# Minibinder design against a bacterial four helix bundle protein

The target was a bacterial four helix bundle protein.

Target sequence: MKDHKELDVWKNSIDLVTEIYRLSASFPREEVYGLTGQMRRAAVSIPSNIAEGAARNTSKEFVQFLFIALGSAAELETQLIIAERLGFGDNHTETAHRVLAIKQMLNGLIRHYRTKGNANV

Starting binder: MTEEQIEEFQRLFRRLRRALRRFRRHRRRGDFSGAAEDAQELVDLEVDMKEVGGDDFPELLIILIDLFA

Predicted complex (target, then binder):
Amino acid sequence: MKDHKELDVWKNSIDLVTEIYRLSASFPREEVYGLTGQMRRAAVSIPSNIAEGAARNTSKEFVQFLFIALGSAAELETQLIIAERLGFGDNHTETAHRVLAIKQMLNGLIRHYRTKGNANV
Amino acid sequence: MTEEQIEEFQRLFRRLRRALRRFRRHRRRGDFSGAAEDAQELVDLEVDMKEVGGDDFPELLIILIDLFA
């Protein structure tokens, strides 16, 4: 049973949320309920689902929420590509690397807890 | 890339778009089991698209977004 605040992936995902809010603050006003809102929602979903999964009692449930966090990271990655193509924001390469690092950490945790949950199958 | 690889990437992209729409809907509605299933599909599709596209994956994705935007 882990406190999610001790997970590097959670800490890094909080930093990513901060960067997404900074990056999207420069987006055109008409995007407030469009790309800006979508990106911010996707970014916040990552640490939220890590924390939700860590609070559950089983590896199976933890993996479920880790997949939701990973799906949110994949969504955000697509939105970053769109933002870059539209000329919105800055620092896209560094932000994309942060997303990639988080996806790698999530995959590692999923593999670990999936194997633990399926050890006797 | 070969013509067959481009066609496979396009098929995967269409599946990605559909899976993302479902994922966002399930996540928004709190259907965590459905969202987790969709997330697994998204991850698998991303892996498949990266394997087909190789180092060209980001540029291919941008091109397809333009074509279907």
């Amino acid at each position: 049973m882990k406190d999610h605040k001790e997970l590097d992936v959670w800490k890094n995902s909080i930093d990513l949320v901060t960067e997404i809010y900074r990056l999207s603050a420069s987006f055109p006003r008409e995007e407030v309920y469009g790309l800006t809102g979508q990106m911010r929602r996707a970014a916040v979903s990552i640490p939220s689902n890590i924390a939700e999964g860590a609070a559950r009692n089983t590896s199976k449930e933890f993996v479920q929420f880790l997949f939701i966090a990973l799906g949110s990271a994949a969504e955000l990655e697509t939105q970053l590509i769109i933002a870059e193509r539209l000329g919105f924001g800055d620092n896209h390469t560094e932000t994309a690397h942060r997303v990639l690092a988080i996806k790698q950490m999530l995959n590692g945790l999923i593999r670990h807890y999936r194997t633990k949950g399926n050890a006797n199958v | 890339m070969t013509e067959e690889q481009i066609e496979e990437f396009q098929r995967l992209f269409r599946r990605l778009r559909r899976a993302l729409r479902r994922f966002r809907r399930h996540r928004r509605r709190g259907d965590f089991s459905g969202a987790a299933e969709d997330a697994q599909e998204l991850v698998d599709l991303e892996v498949d698209m990266k394997e087909v596209g190789g180092d060209d994956f980001p540029e291919l994705l941008i091109i397809l977004i333009d074509l279907f935007a």

All structures and binding outcomes here are predictions, with no measured affinities behind them.

## Candidate 1

The first mutation was R to H at position 27, in the binder's first helix. The starting design, which served as the template, had no reliable pose, so R27's partners were unknown. Predicted affinity decreased. The shorter, mostly neutral histidine gave no reliable pose either, leaving the drop unexplained.

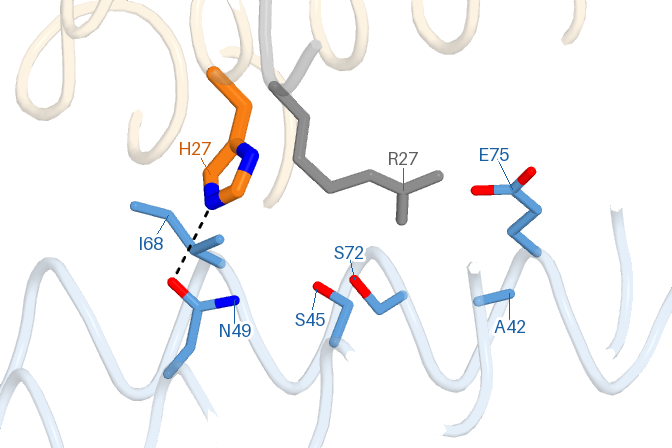
R to H at position 27 near target I68, S72 and E75, with the old side chain gray, the new one orange and target residues blue. In every panel, a dashed line is a polar contact in that particular model; the text follows the consensus of the predictions, so the two can differ.

## Candidate 2

Binder F23, a first-helix residue with no assignable contacts, was changed from F to A. This was predicted to weaken binding. The pose remained uncertain, though losing the ring may have removed useful hydrophobic surface.

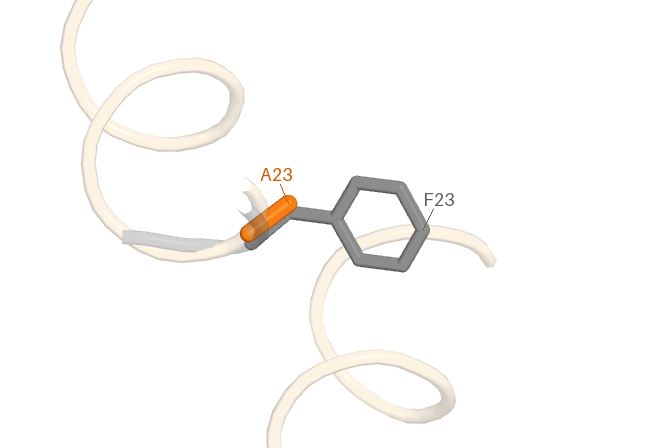
F to A at position 23, with the old binder overlaid on the new pose and no target residue near enough to draw.

## Candidate 3

A turn earlier, the binder received L to A at position 20, where the leucine's partners were also unknown. Predicted affinity fell. Alanine offers less surface for packing, but no dependable pose supported that explanation.

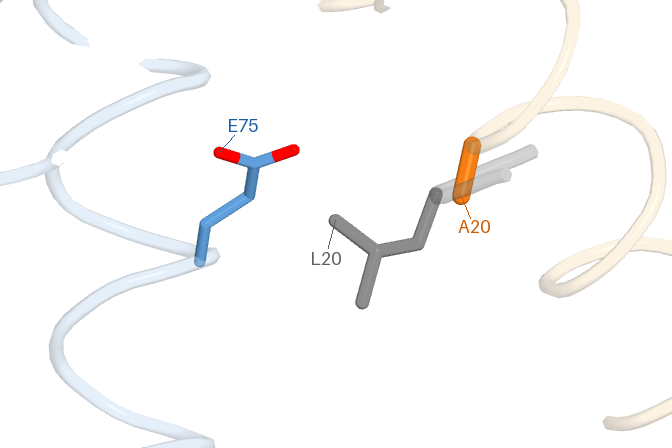
L to A at position 20, beside target E75.

## Candidate 4

R to F at position 24 replaced a charged first-helix residue, of undetermined contacts, with an aromatic one. Binding was predicted to weaken. Docking stayed unresolved; the loss of a polar side chain was one possible cause.

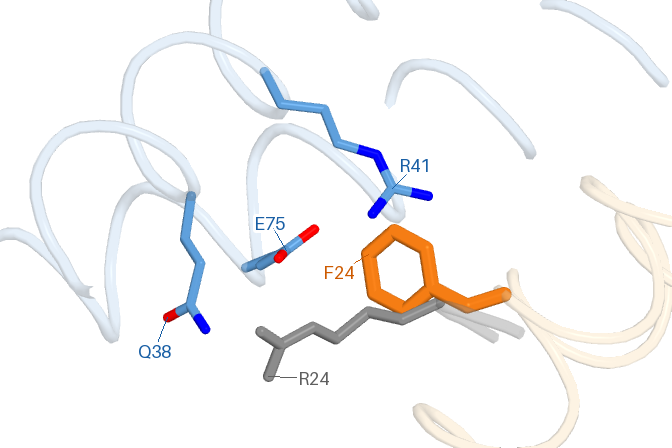
R to F at position 24, with target Q38, R41 and E75.

## Candidate 5

F to Y at position 23 added a hydroxyl to the binder's ring, which still had no known partners. Predicted affinity decreased. No clear pose emerged, but keeping an aromatic ring was apparently not enough.

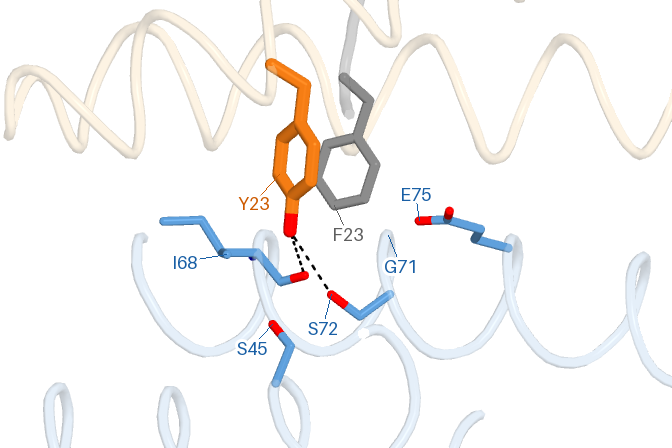
F to Y at position 23, with target I68, G71, S72 and E75.

## Candidate 6

The same unplaced ring was exchanged for a flexible amide, F to Q at position 23. The mutation was predicted to weaken binding. Although the pose was again unreliable, this would fit a site that favors a large nonpolar group.

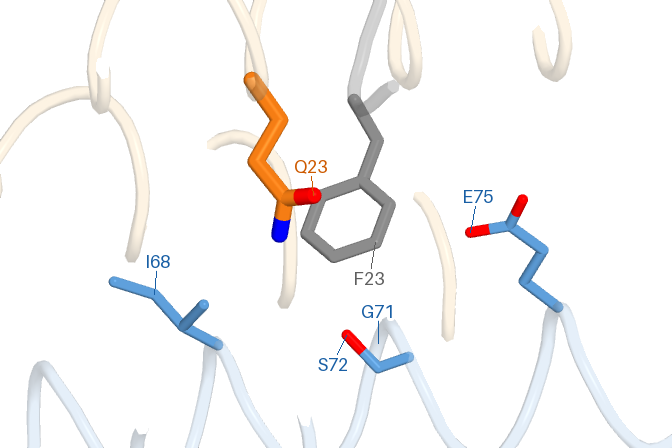
F to Q at position 23, near target I68, G71, S72 and E75.

## Candidate 7

This candidate carried R to H at position 24, where the template's arginine had no established contacts. Predicted affinity was essentially unchanged. Binder H24 hydrogen-bonded to target E75, suggesting that a hydrogen-bond donor was tolerated where phenylalanine was not. The template kept R24.

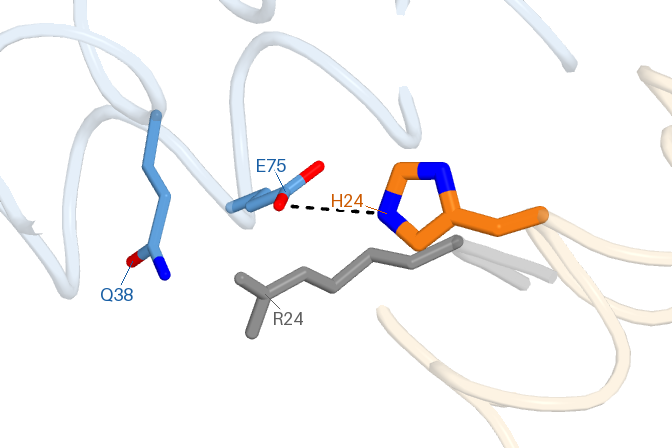
R to H at position 24, with target Q38 and E75.

## Candidate 8

R to E at position 27 reversed the charge of a binder residue whose partners remained undefined. Predicted affinity went down. No trustworthy pose showed why, although histidine and glutamate both gave up arginine's length and positive charge.

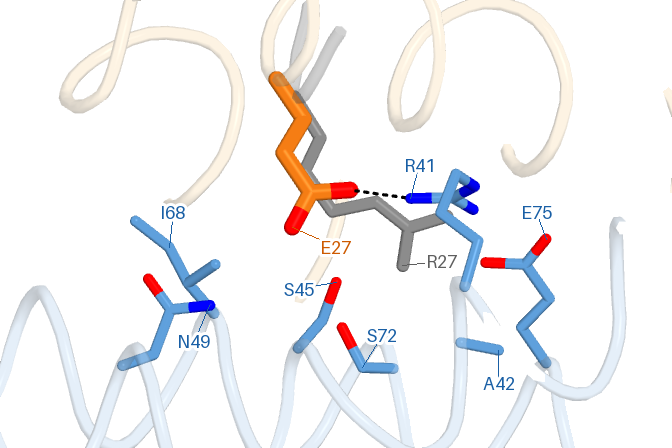
R to E at position 27, with target R41, S72 and E75.

## Candidate 9

R to V at position 24 put a short, branched side chain in place of the unplaced binder arginine. Weaker binding was predicted, and the pose stayed uncertain. Valine, like phenylalanine, cannot donate a side-chain hydrogen bond, which may separate both from histidine.

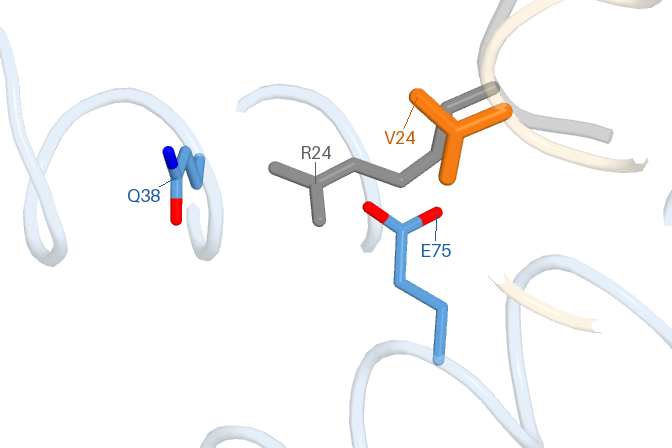
R to V at position 24, near target Q38 and E75.

## Candidate 10

Next came F to S at position 23, still without known contacts for the binder's phenylalanine. Predicted affinity declined, and docking remained ambiguous. Every substitution here had been smaller or more polar, hinting that both bulk and hydrophobicity mattered.

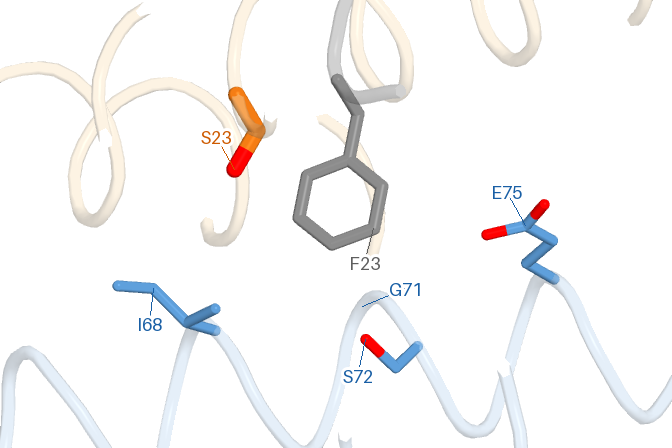
F to S at position 23, with target I68, G71, S72 and E75.

## Candidate 11

One mutation went into each binder helix: R to Y at position 27, E to Q at position 46 and L to Y at position 61. None of the original residues had reliable contacts. Together they were predicted to weaken binding. The pose was unresolved, and no single mutation could be blamed.

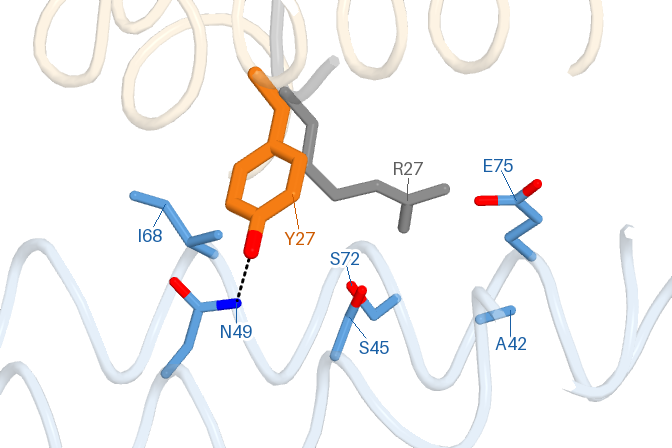
R to Y at position 27, with target I68, S72 and E75.

## Candidate 12

R to N at position 27 swapped the binder's arginine, still without defined partners, for a short amide. Predicted affinity decreased. No dependable pose appeared, but the result again suggested a preference for a long, positive side chain.

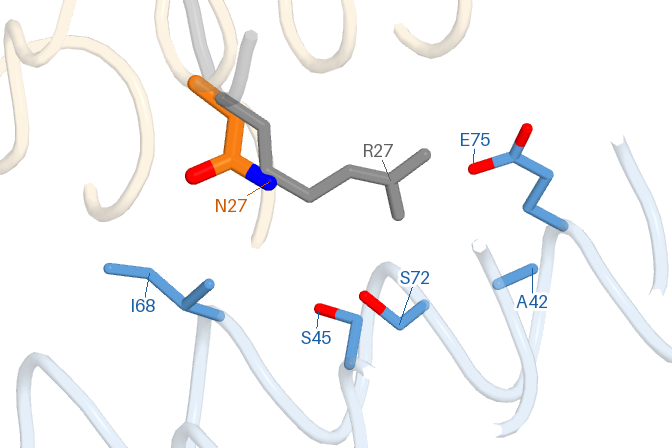
R to N at position 27, near target I68, S72 and E75.

## Candidate 13

In the binder's third helix, I to L at position 62 moved the branch point of a residue with no assignable contacts. Predicted affinity increased. The complex now had a credible pose, with binder L62 resting against target R85. Leucine favors helices more than isoleucine does and may have fitted the arginine's hydrocarbon stem better. This candidate became the template.

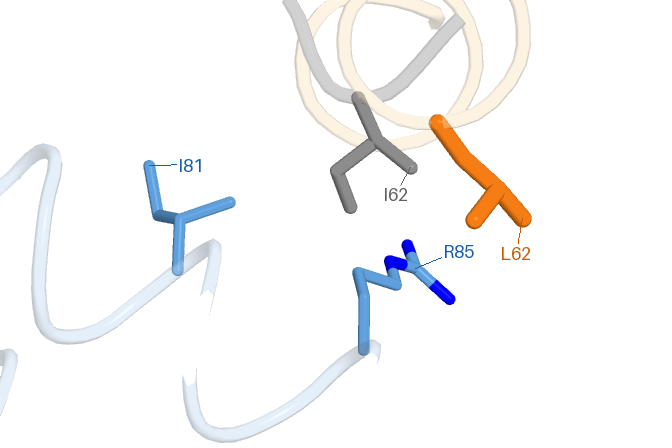
I to L at position 62, with target I81 and R85.

## Candidate 14

Three binder mutations were combined: Q to E at position 40 in the second helix, and F to Y at position 57 and L to V at position 61 in the third. In the template, Q40 lay against target F67, F57 grazed target I81, and L61 packed against that same isoleucine. Predicted affinity increased greatly.

Binder E40 kept its contact with target F67 and formed a salt bridge with target R114. Binder V61 touched both I81 and I82 of the target, while Y57 only brushed target T78 and I81. Elsewhere, binder F68 settled against target E75 and T78 and gained a backbone hydrogen bond to target Q79, and binder E46 lost its salt bridge to target K103. The added charge pair and a better-seated third helix may both have helped, but their effects could not be separated. All three mutations entered the template.

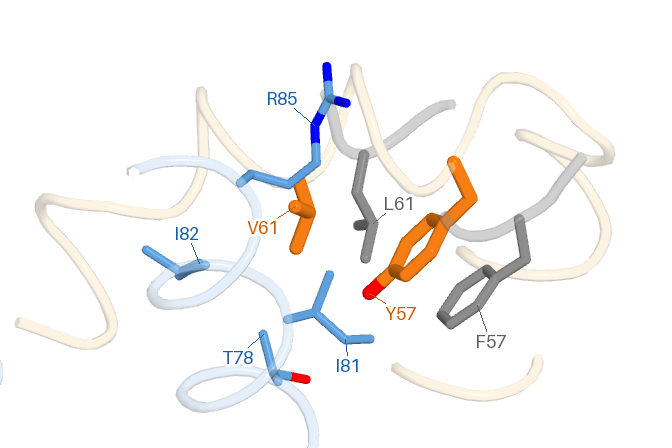
L to V at position 61 and F to Y at position 57, with target T78, I81, I82 and R85.

## Candidate 15

The binder's last residue, outside the helices, was changed from A to E at position 69. The alanine had packed against target L35. The mutation was predicted to weaken binding sharply.

Binder E69 found no stable partner, and neighboring F68 lost its backbone hydrogen bond to target Q79. Binder E46 regained the salt bridge to target K103 but lost its contacts with target A74 and T78. A charged group probably suited the nonpolar leucine poorly and shifted the binder.

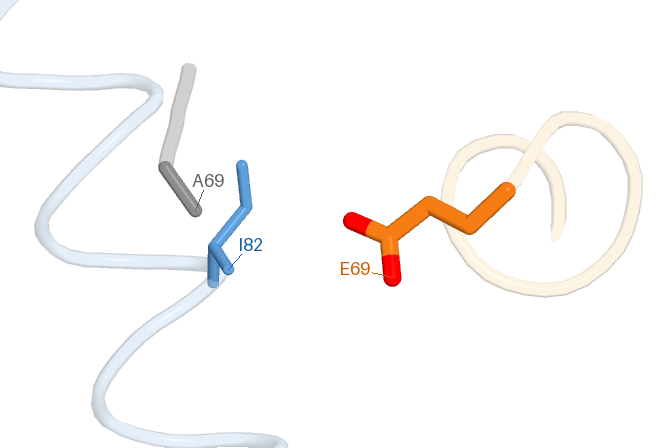
E replacing A at position 69, near target I82, with the old binder overlaid on the new pose.

## Candidate 16

E to Y at position 46 altered the binder's second helix. The glutamate had packed against target A74 and hydrogen-bonded to target T78, while lying near the like charge of target E77. Predicted affinity decreased.

Binder Y46 retained only the contact with target A74. Binder Y57 and L62 gained packing on target I81 and I82, respectively, but binder L20 and F23 lost theirs on target E75 and S72. The bulky ring may have tilted the binder, and removing the repulsion apparently did not compensate for the lost contacts.

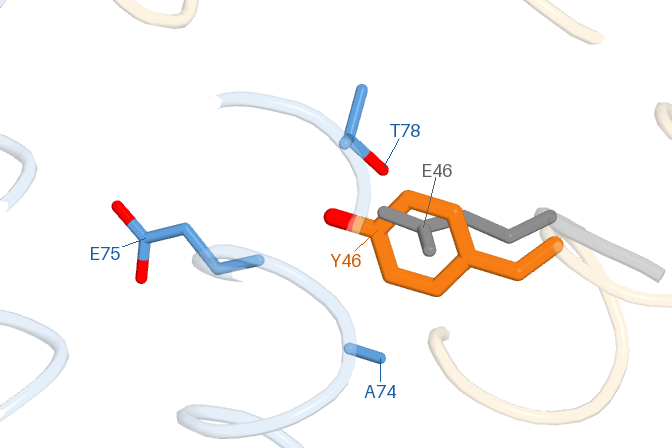
E to Y at position 46, with target A74, E75 and T78.

## Candidate 17

E to D at position 46 kept the charge but shortened the binder side chain that touched target A74 and T78, near target E77. Predicted affinity dropped steeply, and the pose became unreliable. Aspartate may have been too short to make the same contacts, and it is also less favorable in helices. With the tyrosine result, this suggested that glutamate's reach and slim shape mattered.

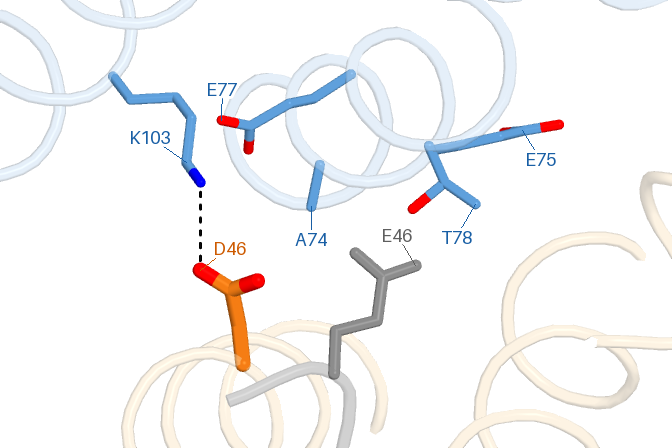
E to D at position 46, with target A74, T78, E77 and K103.

## Candidate 18

F to T at position 32 changed the start of the binder's second helix, where the ring had packed against target F65 and I68. This was predicted to strengthen binding. Binder T32 kept both contacts and added target Q64. The smaller residue may have let the helix sit closer, with its methyl group preserving nonpolar contact. The mutation was kept.

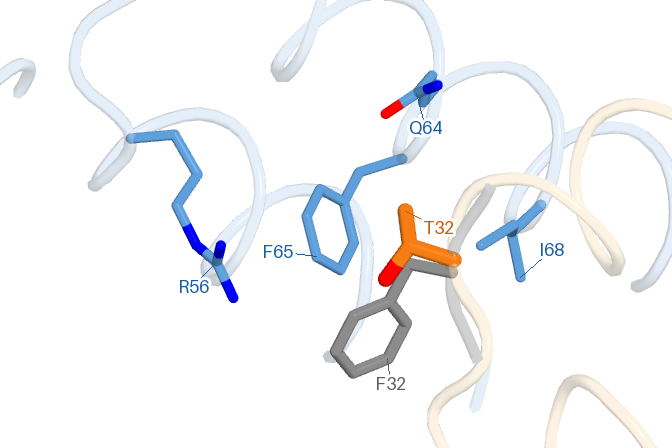
F to T at position 32, with target Q64, F65 and I68.

## The final design

Candidate 18 was the best overall, with a confidently modelled interface and far higher predicted affinity than the start. It carried T32, E40, Y57, V61 and L62.

Final binder: MTEEQIEEFQRLFRRLRRALRRFRRHRRRGDTSGAAEDAEELVDLEVDMKEVGGDDYPELVLILIDLFA

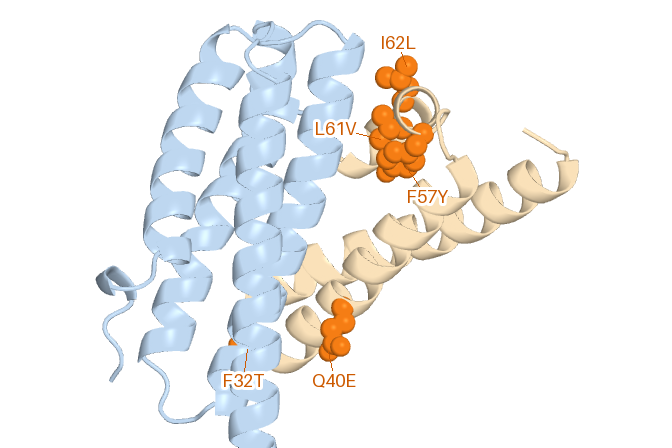
The final complex, with the target pale blue, the binder pale orange and side chains that differ from the start as orange spheres.

## What the predictions favor against this target

On the binder's first helix, the predictions favored nonpolar bulk beside positive charge. L20 packed against target E75, and F23 covered target I68, G71 and S72. Binder R24 and R27 both formed salt bridges with target E75, and R27 also hydrogen-bonded to target S72.

On the second helix, compact binder residues (T32, A35, A36, A39 and V43) fitted along target Q64, F65, F67, I68 and L70. Binder E40 and K50 paired with target R114 and E77, respectively. Glutamate was preferred at binder position 46, against target A74, despite the nearby negative charge.

On the third helix, hydrophobic V61, I65 and F68 covered the target patch of I81, I82 and L86, with F68 also reaching target T78 and Q79. Target R85 was held by binder L62, a salt bridge from E59 and a backbone hydrogen bond from P58.

The predictions argued against shrinking binder L20 or F23, making position 23 polar, placing a nonpolar residue at 24, replacing R27, using aspartate or tyrosine at 46, or exchanging the terminal alanine for glutamate. The evidence for the first helix was the least certain, because those mutations were compared with a template that lacked a reliable pose.